Designing a minibinder for a Roseibium glutathione S-transferase

The target, a glutathione S-transferase family protein from Roseibium: MLELYGASYSVFVRAVRIALEEKGTPYTLVPVDVFGTEGLPPGYLDLQPFGKIPALVHDGFTLYETAAILSYIDETFDGRSLHPNGLRERARMVQILSILQNAAYSTLVWDIYVERIAKPREGEIPDEVKIASGLGPARTVCNALEAITDSDGPFILGDQITQADCLAAPIFSLFAETEESKPVLAQTPRLSYWLNHILRHPSVLATNVTPSG

The starting binder, a 74-residue miniprotein: MSKLLRAFKKSPLFKEFKRHYKKNGGVKARKLFREKAKEYLRNNSDLNKEDFKELVRKAIRAYLRSFGDYGYVF

Predicted complex (target, then binder):
């Protein structure tokens, strides 16, 4: 029995769902709304001590941190491998995952997407200073990823989808909704080509939900 | 943003919880904020159950966004 704790609006939860779709592995999404008025479900802090999402439970084995969960899924379940064979390519996969979690998420999603798209949908006014301060770091993130992204694709590391695509796709699908992303992506042609392809990929389409908040 | 939510964000209570987060860690701060935000918003509105839940949810979201607690919320 495989349970994924989280919410459909989370890029990290979607990354795990994309990996599970690639494996053809059945699972239950157990709702955890971090914005919920009634708080976290009883006992959730035993599964995820930071009160965040996602968390995974597989036959009594509990795991949190998106990169760890992606690795576990890739190594545990049959089906398509989600890592490259070469040692240097695997190092690049881990490098991309680290950039996405540490630098891309805070800038592309929080500084830009949330301010420009999510907040106005709820009647809030964007913080233009925060957006402006995020543009430089966002360009640095995209340039760094561009230098690593395979020139031919169609996936970020070549002709095979990996854990890196699983996390990059949700993050960039949100960033791409912003006007601020257009000049950045225009100057990163490998990322732009990758993004156009990955948004039409079956596992990404199957998990494509509008974030609720 | 509703007038009530804007007023709450400017309140001494909201400012106090920004400092409380730093002092007590994220998990405890979020739990206590939720409890006190519900109390404040209930005492300052006559909203029905559905609208009240939505307003509290927006207040929690605003709180999390104000700290850059980036690790999971989207």
């Amino acid at each position: 029995m495989l349970e994924l704790y989280g919410a459909s609006y989370s890029v990290f939860v979607r990354a795990v769902r994309i990996a599970l779709e690639e494996k053809g592995t059945p699972y239950t999404l157990v709702p955890v709304d971090v914005f919920g008025t009634e708080g976290l479900p009883p006992g959730y802090l035993d599964l995820q001590p930071f009160g965040k999402i996602p968390a995974l439970v597989h036959d009594g084995f509990t795991l949190y941190e998106t990169a760890a969960i992606l690795s576990y899924i890739d190594e545990t379940f049959d089906g398509r491998s989600l890592h490259p064979n070469g040692l240097r390519e695997r190092a690049r996969m881990v490098q991309i995952l680290s950039i996405l979690q540490n630098a891309a998420y805070s800038t592309l999603v929080w500084d830009i997407y949330v301010e420009r798209i999510a907040k106005p949908r709820e009647g809030e006014i964007p913080d233009e200073v925060k957006i402006a301060s995020g543009l430089g770091p966002a360009r640095t993130v995209c340039n760094a990823l561009e230098a690593i992204t395979d020139s031919d694709g169609p996936f970020i590391l070549g002709d095979q989808i990996t854990q890196a695509d699983c996390l990059a796709a949700p993050i960039f699908s949100l960033f791409a909704e912003t006007e601020e992303s257009k000049p950045v992506l225009a100057q990163t042609p490998r990322l732009s080509y990758w993004l156009n392809h990955i948004l039409r990929h079956p596992s990404v389409l199957a998990t494509n939900v509008t974030p609720s908040g | 943003m509703s007038k009530l939510l804007r007023a709450f964000k400017k309140s001494p209570l909201f400012k106090e919880f920004k400092r409380h987060y730093k002092k007590n860690g994220g998990v405890k701060a979020r739990k206590l904020f939720r409890e006190k935000a519900k109390e404040y918003l209930r005492n300052n509105s006559d909203l029905n159950k559905e609208d009240f839940k939505e307003l509290v949810r927006k207040a929690i979201r605003a709180y999390l966004r104000s700290f850059g607690d980036y690790g999971y919320v989207f």

The site includes a target loop carrying D33, V34, F35 and T37, a second loop around F50 and K52, and a helical stretch with Y105 and W110 that leads to the charged K119, E122 and E124. The binder meets it mainly with its third and fourth helices and its C-terminal tail. All structures and binding effects here are computed estimates that no experiment has checked. Each design is compared with its parent, the best design up to that point.

1. The first design combines K58→M and F74→L. K58 only grazes target E122, while F74 rests on target W110 and V114, its backbone hydrogen-bonded to Y105. The result is expected to be a stronger binder and becomes the parent. M58 stays peripheral, but L74 keeps the Y105 bond, packs on target V109 and adds a backbone-to-backbone bond with V11. A smaller side chain may let the tail seat better, though neither mutation is tested alone.

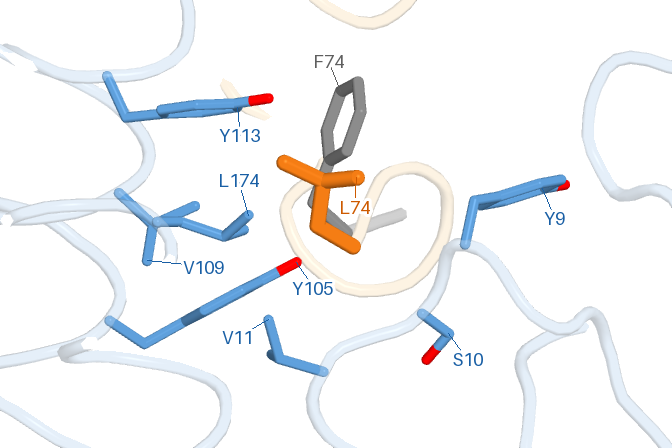
F74→L near target V11, Y105 and V109, with the old side chain gray, the new one orange and target residues blue. Dashes in these pictures mark polar contacts in a single prediction; the text counts only contacts that most of the models share.

2. V73→K changes a tail residue that packs against target F35 and W110. It is predicted to destabilize the complex severely, and V73 stays. The model cannot place this variant reliably, so its contacts are unknown. Burying a charge between aromatic rings is probably costly.

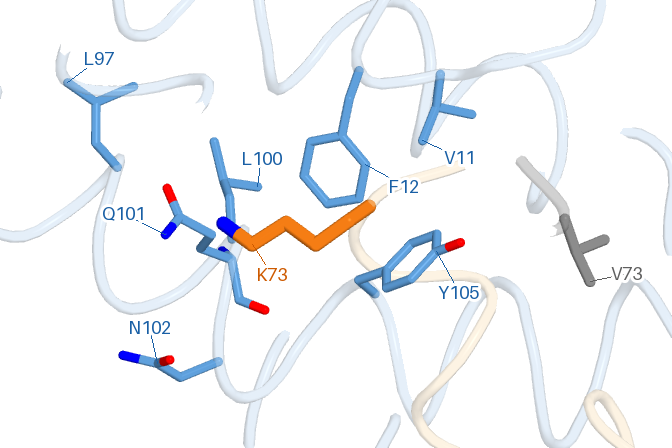
V73→K laid onto the parent's pose, near target F12, Q101 and Y105.

3. Next come L64→Y, R65→E and G71→L. L64 touches target F35; R65 lies on target W110, V114 and K119 and pairs with E122 and E124; G71 just brushes target K52 and Y105. Together they are predicted to stabilize the complex, and all carry forward. Y64 packs on target V34 and F35 and hydrogen-bonds to the V34 backbone. Binder E65 forms salt bridges with target K119 and K130, despite the nearby acid E115. L71 packs on target F12 and Y105, its backbone bonding to K52. Any of these could contribute.

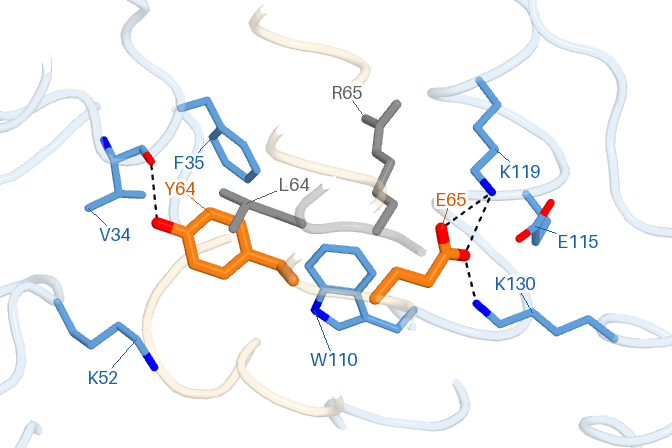
R65→E and L64→Y among target V34, F35, W110, K119 and K130.

4. I60→M alters a fourth-helix residue that leans on target F35. A stronger binder is expected, making this the new parent. M60 touches the same ring, and binder R30 now packs on target K52. Flexible methionine may fit the ring better than branched isoleucine, but the contacts alone do not settle the reason.

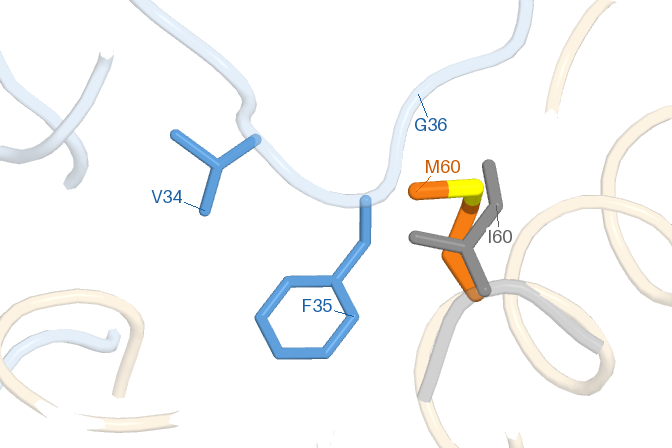
I60→M beside target V34, F35 and G36.

5. V56→I adds a carbon to a side chain resting on target T37. Predicted binding is essentially unchanged, so the parent keeps V56. I56 touches the same threonine, suggesting that the extra bulk fits but finds little to do.

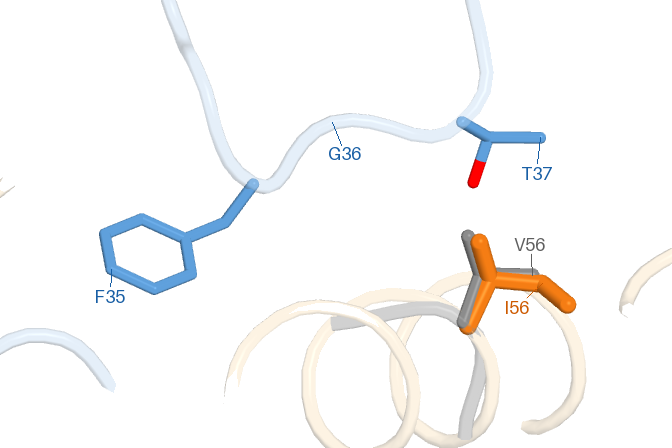
V56→I beside target F35, G36 and T37.

6. Y64→H replaces the tyrosine that covers target V34 and F35 and bonds to the V34 backbone. This design is expected to be a much weaker binder and is dropped. H64 still touches F35 but loses both the packing and the bond at V34. Histidine is probably too short to do the job of tyrosine's ring and hydroxyl.

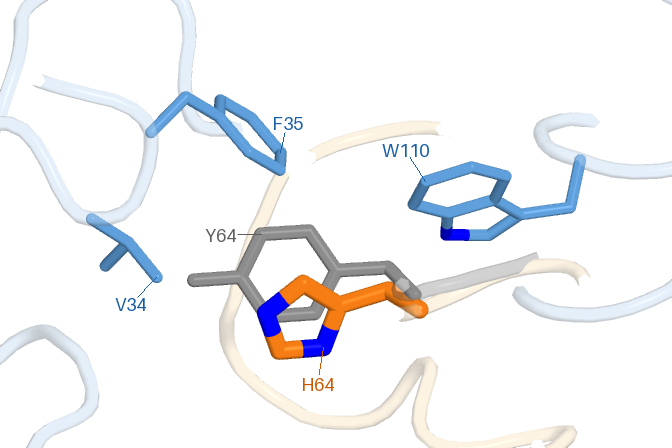
Y64→H near target V34, F35 and W110.

7. R30→F and R61→K change two arginines. R30 bonds to the target F50 backbone and packs on K52; R61 lies across target F35, W110 and K119 and pairs with E122 and E124. The pair is predicted to destabilize the complex sharply, and both arginines remain. F30 touches target V34 instead, while binder Y64 loses its hold there. K61 retains only F35 and E122. Arginine's broad, hydrogen-bonding tip may matter at either position.

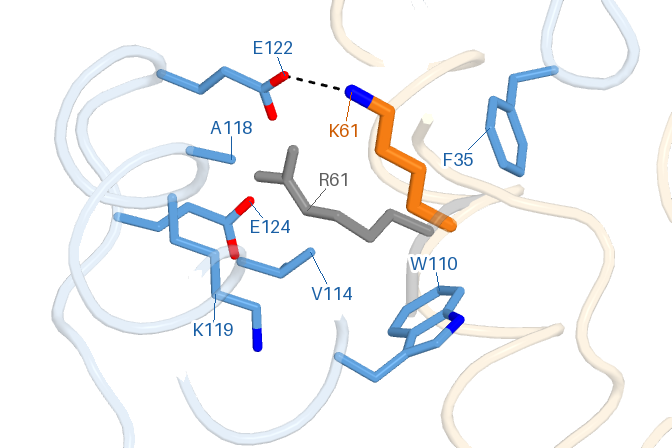
R61→K with target F35, W110, K119, E122 and E124.

8. This design carries S2→D, E54→G and M58→P. S2 and E54 skim target G123 and E122, respectively, and M58 packs on target E122 and E124. It is expected to be a weaker binder, and the parent stands. D2 puts a negative charge near target E124, G54 has no lasting contact, and P58 hardly reaches the glutamates. Charge repulsion could be responsible, as could glycine and proline unsettling the fourth helix.

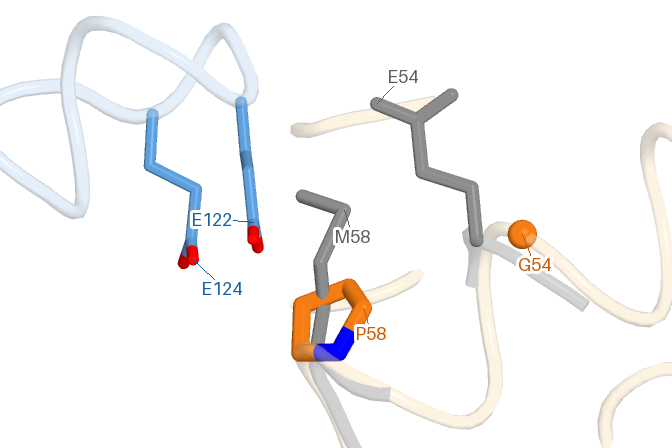
M58→P and E54→G near target E122 and E124.

9. R57→I accompanies R61→L. R57 pairs with target D33 and packs on F35, while R61 spans the target's aromatic patch and neighboring glutamates. A large destabilization of the complex is predicted, so neither is kept. No trustworthy pose emerges. Both replacements are hydrophobic and cannot form salt bridges, which plausibly explains the loss.

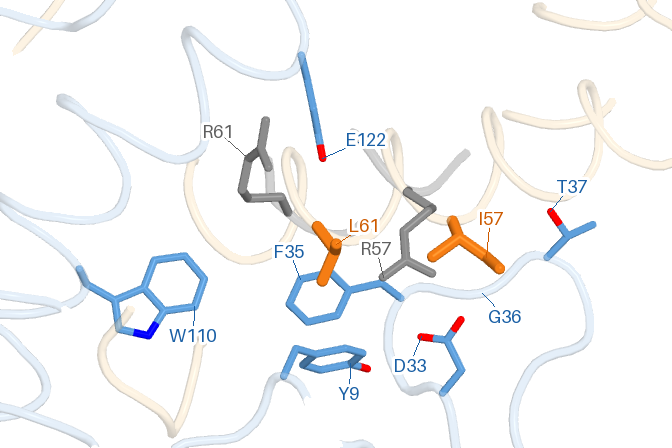
R61→L and R57→I laid onto the parent's pose, near target D33, F35, W110 and E122.

10. R30→Q, M58→F and E65→L come together. R30 holds the target's F50 loop, M58 rests on target E122 and E124, and binder E65 pairs with target K119 and K130. The expectation is a far weaker binder, and the parent is retained. The binding geometry is too uncertain to read. Losing the lysine salt bridges may hurt, but the other mutations could also be responsible.

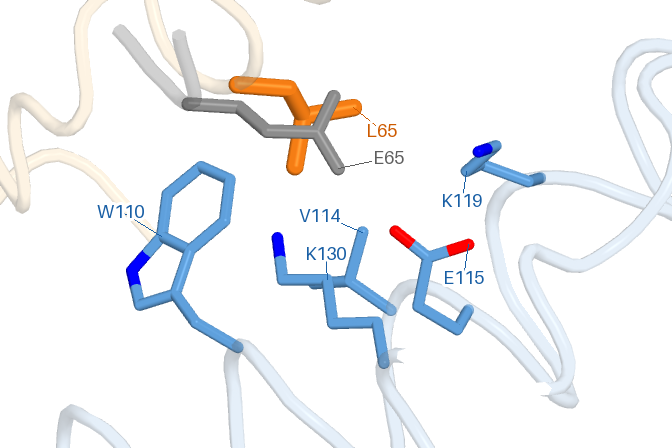
E65→L near target W110, E115, K119 and K130.

11. L5→F joins R30→Y. L5 packs on target E124, and R30 contacts target F50 and K52. These mutations are predicted to destabilize the complex greatly and are discarded. F5 still touches E124, while Y30 moves to target L40 and bonds to the V34 backbone. Binder Y64 loses its own bond to V34, and L71 leaves target F12. As in design 7, an aromatic residue at position 30 may compete with Y64.

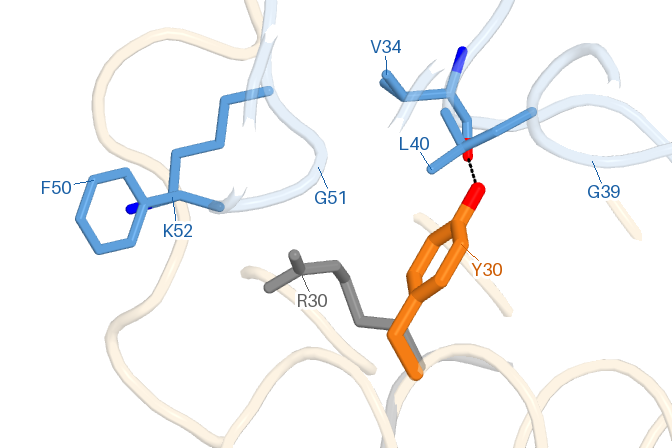
R30→Y among target V34, L40, F50 and K52.

12. F52→H is paired with L74→W. Binder F52 scarcely meets target T37; L74 packs on target V109 and W110, with backbone bonds to V11 and Y105. The design is expected to be a weaker binder and does not replace the parent. W74 keeps those contacts and reaches further, to target S10, F35, Y113, V114 and A118, while H52 makes no steady contact. The wider footprint does not explain the loss. Tryptophan may crowd the site, or histidine may weaken the binder's own packing.

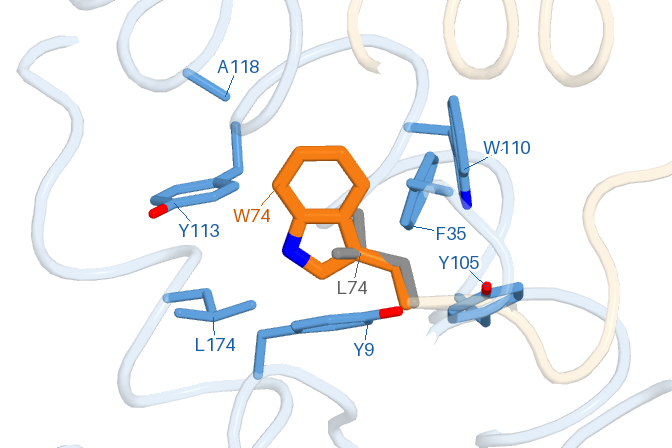
L74→W among target Y9, F35, Y105, W110, Y113 and A118.

13. L71→D and Y72→I alter the middle of the tail. L71 packs on target F12 and Y105. Y72, which started against target V34, now sits by F12 and K52, hydrogen-bonding to target E65, Q101 and the I53 backbone. The complex is predicted to be strongly destabilized, so both original residues stay. D71 and I72 make only glancing contact, and binder D69 loses its backbone bond to target K52. The tail appears to lose its anchorage without the leucine's packing and the tyrosine's polar reach.

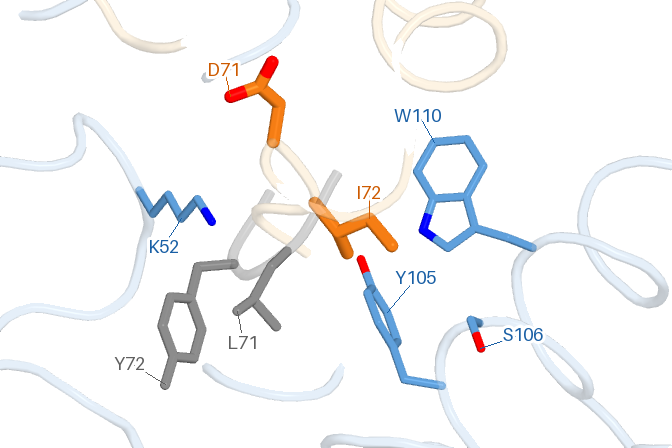
Y72→I and L71→D near target K52, Y105, S106 and W110, with the parent laid onto the new pose.

14. F17→L changes a second-helix residue with no persistent target contact. It is predicted to stabilize the complex and gives the next parent. L17 also stays off the target, but binder Y64 gains packing on target W110, while binder K9 and E54 approach like charges. The effect is probably indirect, perhaps a shift in how the helices pack.

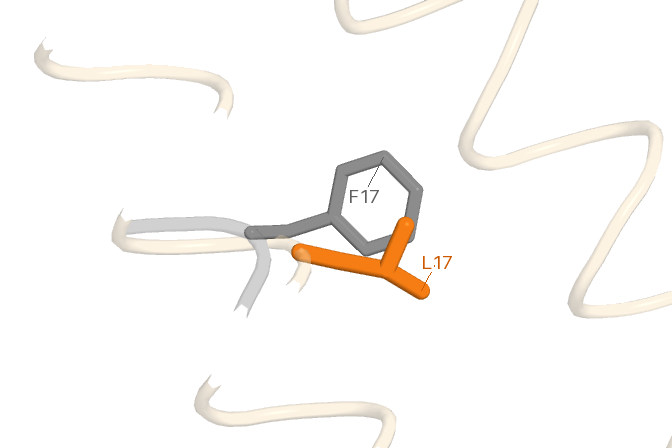
F17→L, with no target residue close enough to draw.

15. L5→F returns on its own, replacing the leucine that rests on target E124. A weaker binder is expected, and L5 stays. F5 keeps that contact, while binder R34 loses its packing on target T37; the cause is unclear. The loss is smaller than in design 11, hinting that R30→Y added to the damage there, although the parents differ.

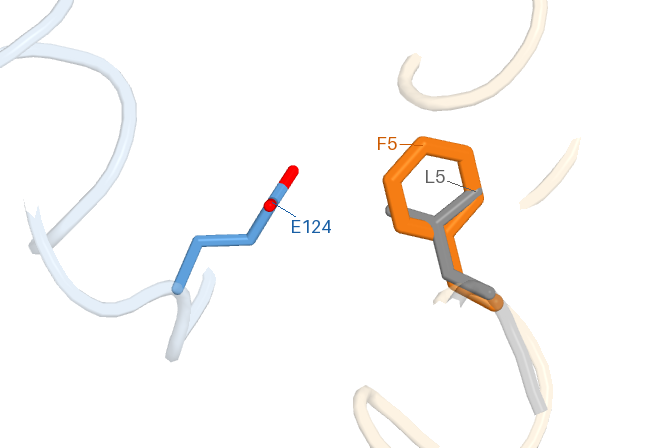
L5→F beside target E124.

The best overall is design 14, which carries F17→L, K58→M, I60→M, L64→Y, R65→E, G71→L and F74→L. Its interface is modeled with confidence, and it is expected to be a much stronger binder than the starting protein.

Its sequence: MSKLLRAFKKSPLFKELKRHYKKNGGVKARKLFREKAKEYLRNNSDLNKEDFKELVRMAMRAYYESFGDYLYVL

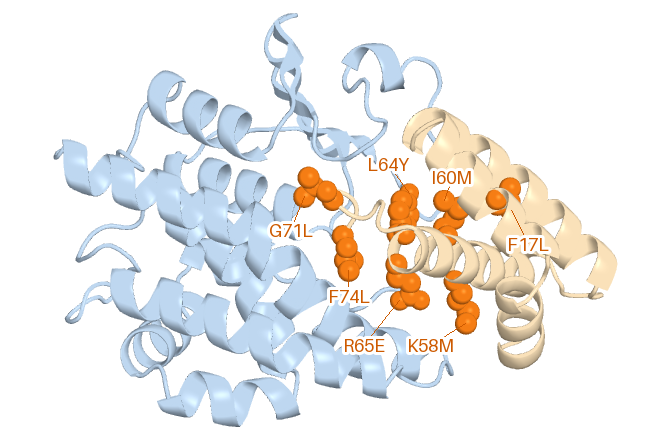
The final complex, with the target pale blue, the binder pale orange and side chains that differ from the start as orange spheres.

The predictions favor a binder that surrounds target V34, F35 and W110 with hydrophobic side chains, including methionine at 60, valine at 73 and a tyrosine at 64 that also reaches the V34 backbone. They favor a tail with leucine at 71 against target F12 and Y105, tyrosine at 72 bonding to target E65 and Q101, and leucine at 74 with its backbone bonded to target V11 and Y105.

Around that core, the favored charges mostly complement the target: binder R57 for D33, R61 for E122 and E124, and E65 for K119 and K130, with R30 holding the target's F50 backbone. Support for these, and for positions 71, 72 and 74, comes from combined mutations, so individual contributions remain uncertain. Leucine is preferred to phenylalanine at binder positions 5 and 17, while 56 accepts valine or isoleucine.

The clearest things to avoid are lysine at 73 and histidine at 64. With less certainty, the predictions also argue against aromatic residues at 30, stripping out the salt bridges, putting glycine and proline in the fourth helix, and adding bulk merely to touch more of the target.